Side-chain swaps in a minibinder against MsrA

Target, bacterial peptide methionine sulfoxide reductase MsrA: MQHYVKNLPLDQNFSKATNEIVVGAGCFWGVEKKFWDLPGVLMTSVGYSGGETDNPTYEDVCYKNTNHVEVVKITYDEEITSLKEILKIFWECHDPTQGMRQGNDVGTQYRSAIYCSNEDDLIAAEESKKSYQKTLSKNSYPEITTEISLIKNYYFAEEYHQQYLAKNPLGYCGIGGTGCKFEE

Starting minibinder, 70 residues: QVLTFQQLYFALGEQLKESGRKFEDVEEFTPDNIKLIKHGNRARVIPRDNRRFLEFRKKGDRWRLVEIRR

Computed backbone of the complex, before any changes:
């Protein structure tokens, strides 16, 4: 599969100067769009992660108890951007207090999640959660429900779902933030 | 089983593709312009100012688009 915007294979190998993070914030169509044009983001793809089944399909995730999250895998150049810049976009693009849903999309696949490639990123993600919680609490939001852990699996979603909003500019974009800024 | 907006627009997208159409051809079905009405195993998606609607039917635990009606 090719990335529709970047014209590279979705599984392109990059140099050692790159890092990866996998995030879920509701329907992955809108979430991927938040990242693919950012400076320093080399690749995005949408997929399924964090659940119990191997090689899930979109139908499996929607209608079976797979426990997979709809996620975006973000490969970025650490010389141009940072995990903090990626997480700023992540926290601000959705409501991370909604449990097993995002807006009108109800289901475990739409839960907020951060799956990290290493322990340093895990620590940074947990610290970013604490920081954002303070801001949310000041604005009468409840507790953040985001699942934060080391990544255990990732399965590419079907080609239809990759760069959905680039292929379908008038298509559904289901995310919207709290209006609260992420402060570093 | 709840019919999510992602599932709704996935099913609509599949039917548009089969008929050689694009989302531009059905702009009245944007998320901010529709009302979802559910009765048992049937659901309708009705745009605010348009008489066309989407009809979904629940078969087992899955929602499927049955038709775009005028």
């Amino acid at each position: 599969m090719q990335h529709y915007v970047k014209n590279l294979p979705l599984d392109q190998n990059f140099s050692k100067a790159t890092n990866e993070i996998v995030v879920g914030a509701g329907c992955f169509w809108g979430v991927e769009k938040k990242f693919w044009d950012l400076p320093g983001v080399l690749m995005t793809s949408v997929g399924y992660s964090g659940g119990e089944t191997d090689n899930p399909t979109y139908e499996d995730v929607c209608y079976k108890n797979t426990n997979h999250v709809e996620v975006v895998k973000i490969t970025y150049d650490e010389e141009i951007t940072s995990l903090k810049e990626i997480l700023k976009i992540f926290w601000e693009c959705h409501d991370p207090t909604q449990g097993m849903r995002q807006g009108n999309d109800v289901g475990t696949q739409y839960r907020s999640a951060i799956y990290c490639s290493n322990e340093d990123d895990l620590i940074a993600a947990e610290e970013s959660k604490k920081s954002y919680q303070k801001t949310l609490s000041k604005n009468s939001y409840p507790e953040i429900t985001t699942e934060i852990s080391l990544i255990k699996n990732y399965y590419f979603a079907e080609e239809y779902h990759q760069q959905y909003l680039a292929k379908n500019p008038l298509g559904y974009c289901g995310i919207g933030g709290t209006g609260c800024k992420f402060e570093e | 089983q709840v019919l999510t907006f992602q599932q709704l627009y996935f099913a609509l997208g599949e039917q548009l593709k089969e008929s050689g159409r694009k989302f531009e051809d059905v702009e009245e079905f944007t998320p901010d312009n529709i009302k979802l009405i559910k009765h048992g195993n049937r659901a309708r998606v009705i745009p605010r100012d348009n008489r066309r609607f989407l009809e979904f039917r629940k078969k087992g635990d899955r929602w499927r688009l049955v038709e775009i009606r005028r």

The site combined a patch rich in aromatics (W29, Y58, Y110, Y160 and H161) with a loop running from N168 to Y172 and a helical stretch bearing E59, C62 and Y63. The binder met it mainly through its first helix, with further contacts from a loop and its fourth strand.

All structures and binding outcomes here were computed, not measured. Each step altered the best design so far, called the parent, and was compared with it.

Step 1. The swap was D to E at position 61, in a binder loop where the aspartate only grazed the target's Y63. It seemed neutral for predicted binding, and the parent was kept. The glutamate made equally little contact, as might be expected of a longer version of the same charge at the rim. Elsewhere, the binder's Q1 gained a hydrogen bond to the backbone of the target's C62, with no evident benefit.

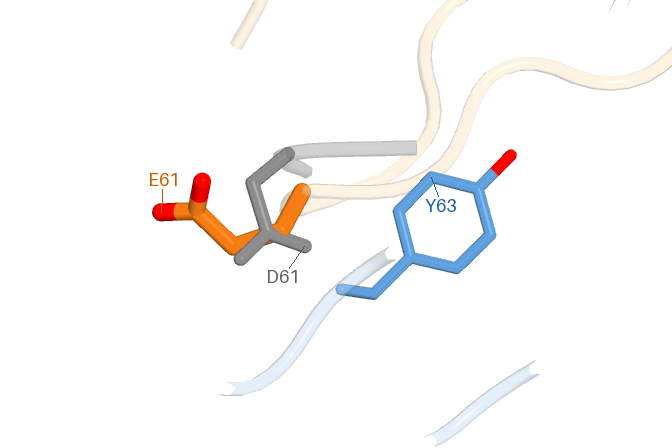
D to E at position 61 near the target's Y63, with the old side chain in gray, the new one in orange and the target in blue. These views use one predicted model apiece and draw its polar contacts as dashes; the discussion ignores those that don't recur across predictions.

Step 2. Two swaps were made in the first helix: F to H at position 5 and Y to M at position 9. Both old rings lay against the target's Y172, and F5 also touched N104 and hydrogen-bonded to D105 through a backbone contact. The variant's predicted affinity sank far below the parent's, so both swaps were dropped. H5 kept its partners and M9 even added the target's W29, but the binder's F23 and E27 lost L170, and F23 also lost G171. The original rings may have seated the target's loop better than a polar histidine and a flexible methionine could, though neither swap was tested alone.

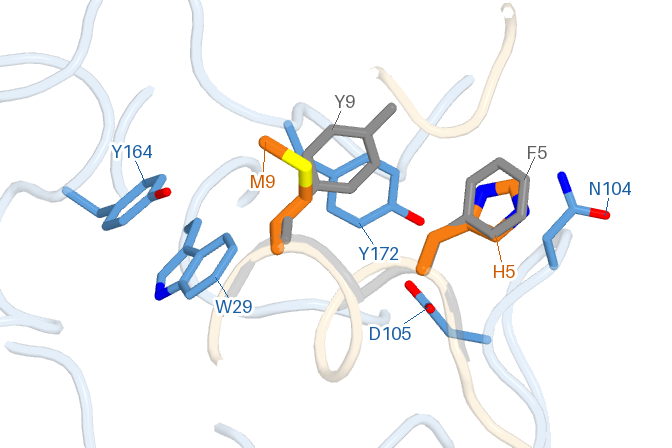
F to H at position 5 and Y to M at position 9, with the target's W29, N104, D105, Y164 and Y172.

Step 3. Farther along that helix came E to L at position 14 and K to P at position 17. E14 brushed the target's Y160, while K17 had no lasting contact. The pair was expected to weaken the complex greatly and was discarded. No reliable binding pose emerged. Proline is the likelier cause, since it lacks the backbone hydrogen that a helix needs and can distort one without touching the target.

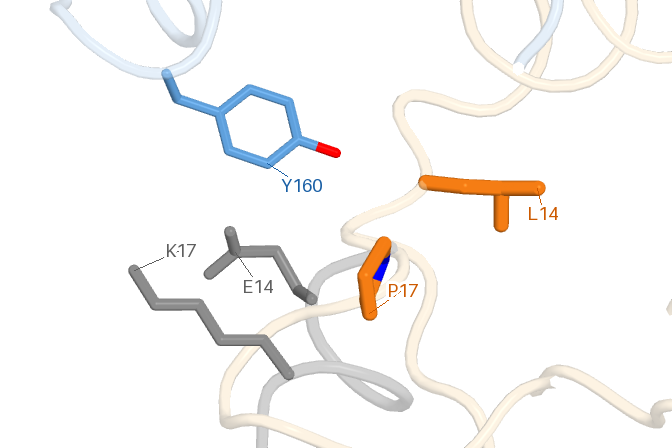
E to L at position 14 and K to P at position 17, overlaid on the parent's pose near the target's Y160.

Step 4. The swaps were T to S at position 4 and Q to P at position 6. T4, just before the helix, rested on the target's D105 and Y110 and hydrogen-bonded to Y110. Q6 sat among C27, W29, Y58, Y110 and Y172, with hydrogen bonds to Y58, E70 and Y110 and a backbone-mediated one to D105. In the predictions this variant badly underperformed the parent, which stayed. It could not be placed on the target with confidence. Serine retains a hydroxyl, whereas proline can make none of glutamine's side-chain hydrogen bonds, so position 6 probably mattered more.

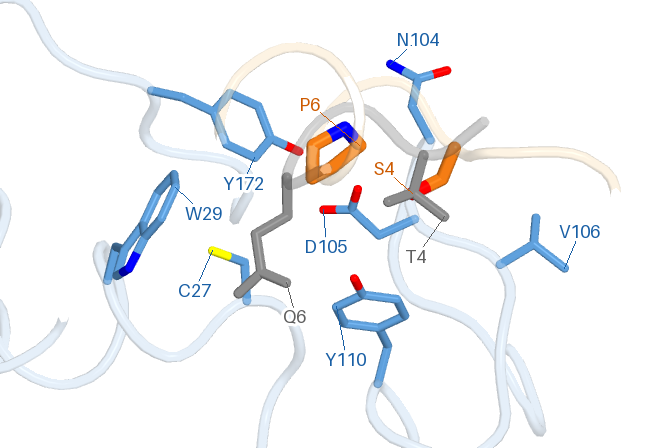
Q to P at position 6 and T to S at position 4, overlaid on the parent's pose among target residues including W29, D105 and Y110.

Step 5. The swap was E to I at position 14, where the helix's glutamate skimmed the target's Y160. The modelled complex was about as tight as the parent's, and the swap was not kept. Isoleucine did settle against Y160, but a hydrophobic contact at this edge apparently added little. Its acceptance also supported the suspicion that proline, more than leucine, accounted for step 3.

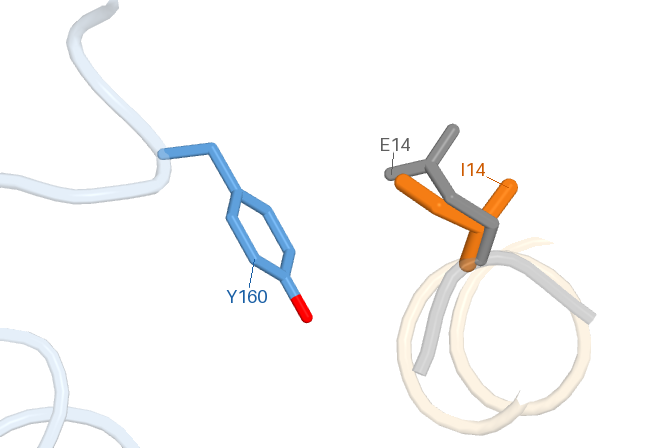
E to I at position 14 beside the target's Y160.

Step 6. The swap was Q to E at position 6, the glutamine hydrogen-bonded to the target's Y58, E70 and Y110. With it in place, predicted binding fell far short of the parent's, and glutamine was retained. Glutamate touched the same neighbors and still bonded to both tyrosines, but it lost the bond to E70 and put a negative charge beside it. The binder's E27 also left the target's L170. Because the two side chains have nearly the same shape, the likely cause was replacing a hydrogen-bond donor with a repelling charge.

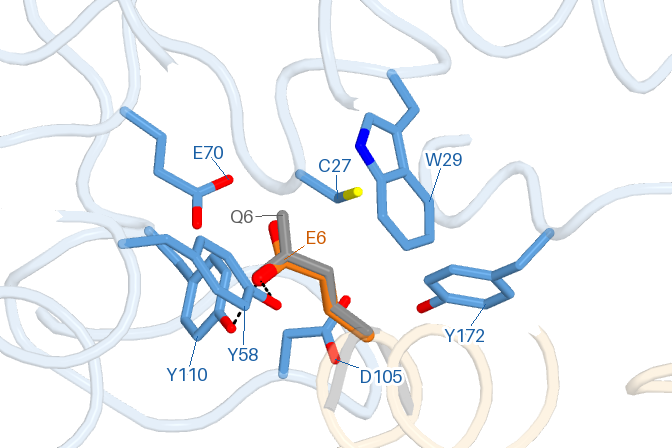
Q to E at position 6, with target residues including Y58, E70 and Y110.

Step 7. This step combined F to M at position 10 with R to F at position 62. F10, on the first helix, nestled among the target's W29, Y58, Y160 and H161. R62, on the fourth strand, formed a salt bridge with E59 and leaned on Y63. The pair seemed to hurt predicted binding and was set aside. M10 reached the same residues and F62 lay against E59 and Y63, but the salt bridge was gone. The binder's Q6 also lost Y172, and its E27 lost L170. Either the missing charge pair or the missing ring at position 10 could have been responsible.

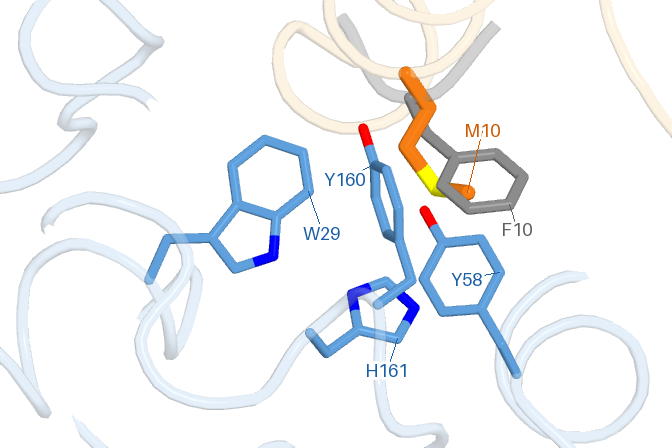
F to M at position 10 among the target's W29, Y58, Y160 and H161.

Step 8. The swap was W to L at position 63 of the binder, a fourth-strand residue in only marginal contact with the target's Y63. The variant's computed affinity dropped below the parent's, so tryptophan stayed. Leucine's contact was just as marginal, but the binder's neighboring R62 no longer rested on that tyrosine. The large indole may have helped to position this part of the strand.

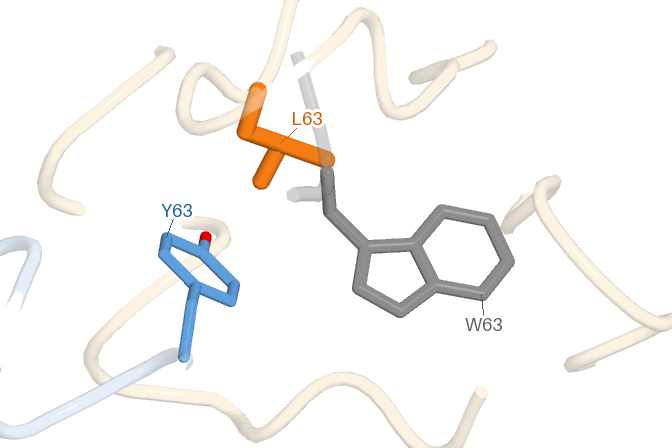
W to L at binder position 63 near the target's Y63, with the parent overlaid on the variant's pose.

Step 9. The swap was Q to Y at position 15, a first-helix residue with no consistent target contact. It was expected to strengthen the complex, and the variant became the parent. The tyrosine made no consistent contact either, so the interface contacts did not explain the gain. An effect on the binder's own packing is one possibility.

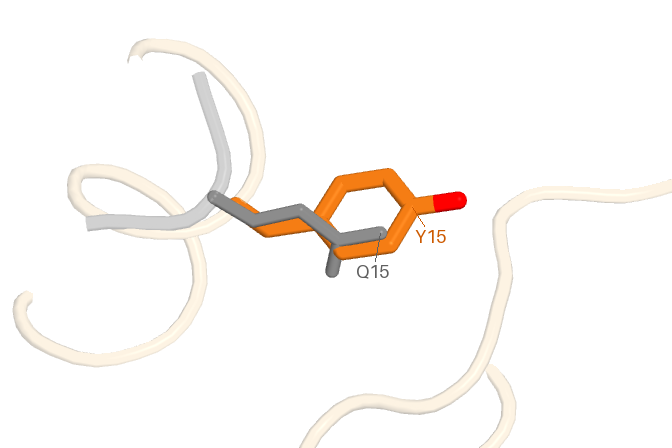
Q to Y at position 15, with no target residue close enough to draw.

Step 10. The first helix received Q to R at position 7 and F to M at position 10. Q7 touched the target's C62, and F10 occupied the W29, Y58, Y160 and H161 patch. In the predictions the variant underperformed the parent and was dropped. R7 additionally reached Y58 and Y63, hydrogen-bonding to the latter, and M10 kept its neighbors. However, the binder's Q6 lost Y172 and its R62 lost packing against E59. Methionine at position 10 was common to this setback and step 7, which suggested, without isolating the effect, that a flat ring suited the aromatic patch better.

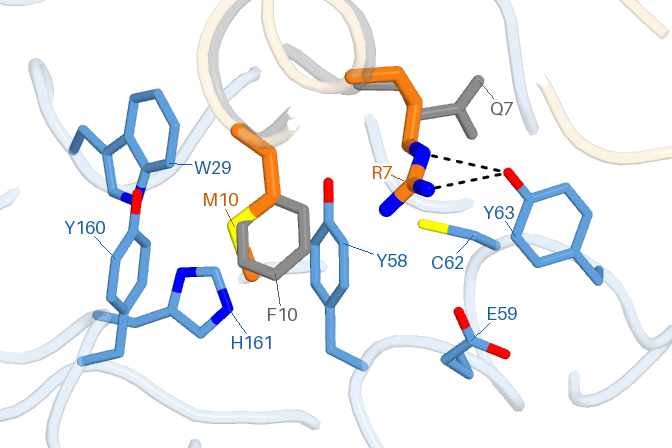
F to M at position 10 and Q to R at position 7, with target residues including W29, Y58, C62, Y63 and Y160.

Step 11. The swaps were F to N at position 10, within that same patch, and E to D at position 14, on its fringe by the target's Y160. The complex was predicted to be much looser than the parent's, and neither swap was kept. The variant had no dependable pose. A small polar asparagine probably could not replace the phenyl ring, and both new residues tend to destabilize the middle of a helix.

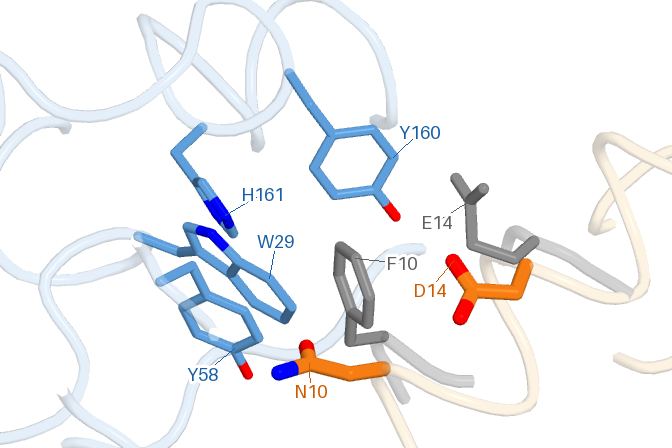
F to N at position 10 and E to D at position 14, overlaid on the parent's pose by the target's W29, Y58, Y160 and H161.

Step 12. The swaps were S to K at position 19, in the first helix, and K to F at position 58, in the third strand. Neither old residue held a contact with the target. With both in place, the binder was predicted to outperform the parent, and it became the new parent, still carrying Y15. K19 stayed clear of the target, while F58 lay against its Y63. The binder's Q7 and W63 now also packed against that tyrosine, and W63 gained a backbone hydrogen bond with it. Enclosing Y63 is a plausible reason for the gain, although a contribution from K19 could not be excluded.

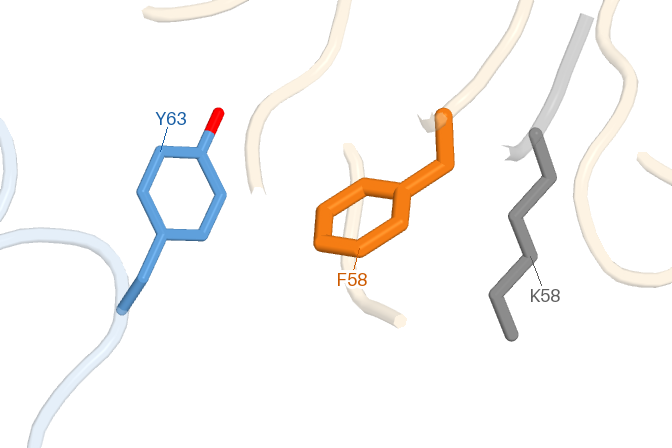
K to F at position 58 beside the target's Y63.

Step 13. This step paired Q to L at position 6 with R to K at position 62. Q6 still hydrogen-bonded to the target's Y58, E70 and Y110, while R62 touched Y63 and formed its salt bridge with E59. The swaps seemed to hurt predicted binding severely and were abandoned. No trustworthy pose was found. Lysine preserves the positive charge, but leucine offers nothing to the polar groups around position 6. That made leucine the likelier cause, in keeping with steps 4 and 6.

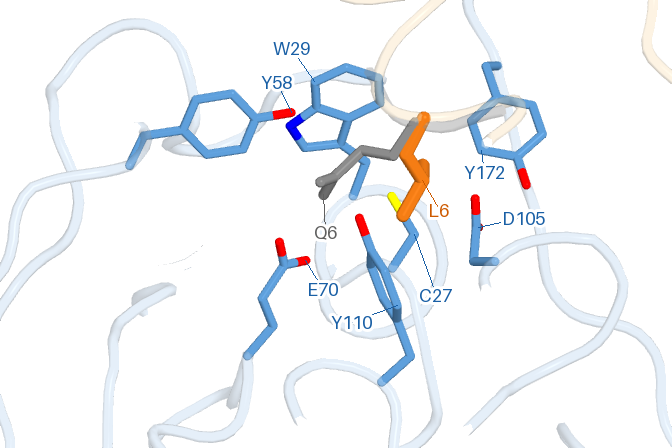
Q to L at position 6, overlaid on the parent's pose among target residues including Y58, E70 and Y110.

Step 14. The swap D to E at position 61 was tried on the current parent, where the loop aspartate again just skirted the target's Y63. Predicted affinity stayed roughly level, and the parent was unchanged. Glutamate gained no firmer contact, so the added length appeared to matter little in either background.

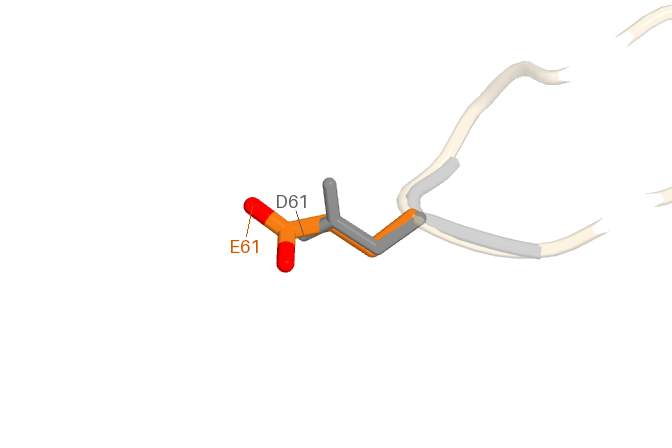
D to E at position 61, with no target residue near enough to show.

Step 15. The swap was H to D at position 39, a first-strand residue that did not engage the target. It was expected to leave the complex essentially unchanged and was not adopted. Aspartate also stayed out of contact. Unlike the charge introduced at position 6, this one apparently had no target group nearby to repel.

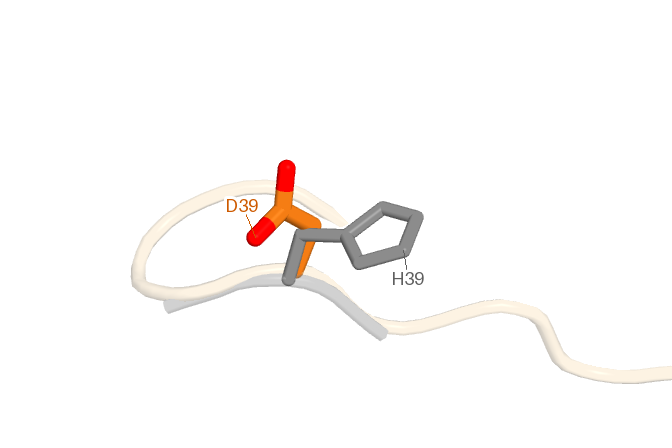
H to D at position 39, with no target residue in drawing range.

Step 16. Two binder loops were altered, by L to I at position 3 and R to S at position 52. Neither old residue touched the target consistently. The variant underperformed the parent in the predictions and was discarded. The new residues also lacked lasting contacts, leaving the decline unexplained by the interface.

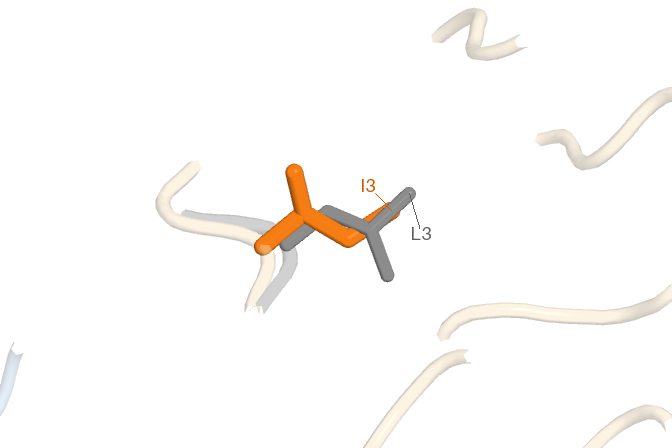
L to I at position 3, with no target residue close enough to appear.

Step 17. The swap was E to K at position 24, in a binder loop that rested on the target's L170. The modelled complex was about as tight as the parent's, so the parent stood. Lysine only brushed L170, and the binder's E27 lost its contact there. These peripheral contacts probably contributed little, which also made the loss of E27's contact an unlikely explanation for earlier setbacks.

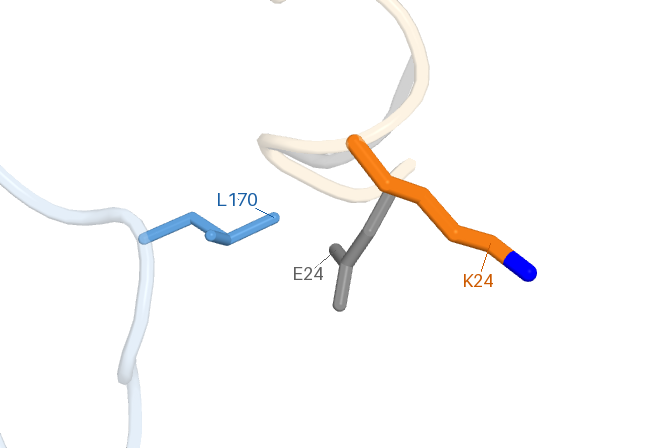
E to K at position 24 near the target's L170.

The best design came from step 12 and carried Q to Y at position 15, S to K at position 19 and K to F at position 58. It was predicted to bind better than the starting design, with a confidently modelled interface.

Final sequence: QVLTFQQLYFALGEYLKEKGRKFEDVEEFTPDNIKLIKHGNRARVIPRDNRRFLEFRFKGDRWRLVEIRR

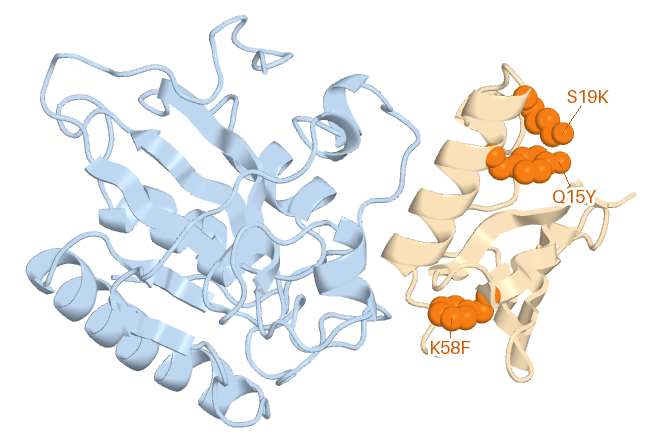
The whole final complex, with the target in pale blue, the binder in pale orange and the side chains that differ from the start as orange spheres.

Against this target, the predictions favored an intact first helix with glutamine at position 6, whose neutral amide could hydrogen-bond to the target's Y58, E70 and Y110. Beside it, the binder's T4 supplied a hydroxyl for Y110. Aromatic rings were favored at binder position 10, facing W29, Y58, Y160 and H161, and at positions 5 and 9, facing Y172, although that evidence came from paired swaps. The binder's F23, never varied, covered Y164 and the adjacent target loop.

Around the target's Y63, the favored arrangement was the binder's F58 and bulky W63, with R62 pairing with the target's E59. Y15 helped without a steady contact, while binder positions 14, 24, 39 and 61 tolerated the single swaps tried. The predictions argued most directly against a negative charge at position 6 and leucine in place of W63. They also suggested avoiding proline in the first helix, a nonpolar side chain at position 6, and the loss of the interface's aromatic rings, even when a replacement touched the same neighbors.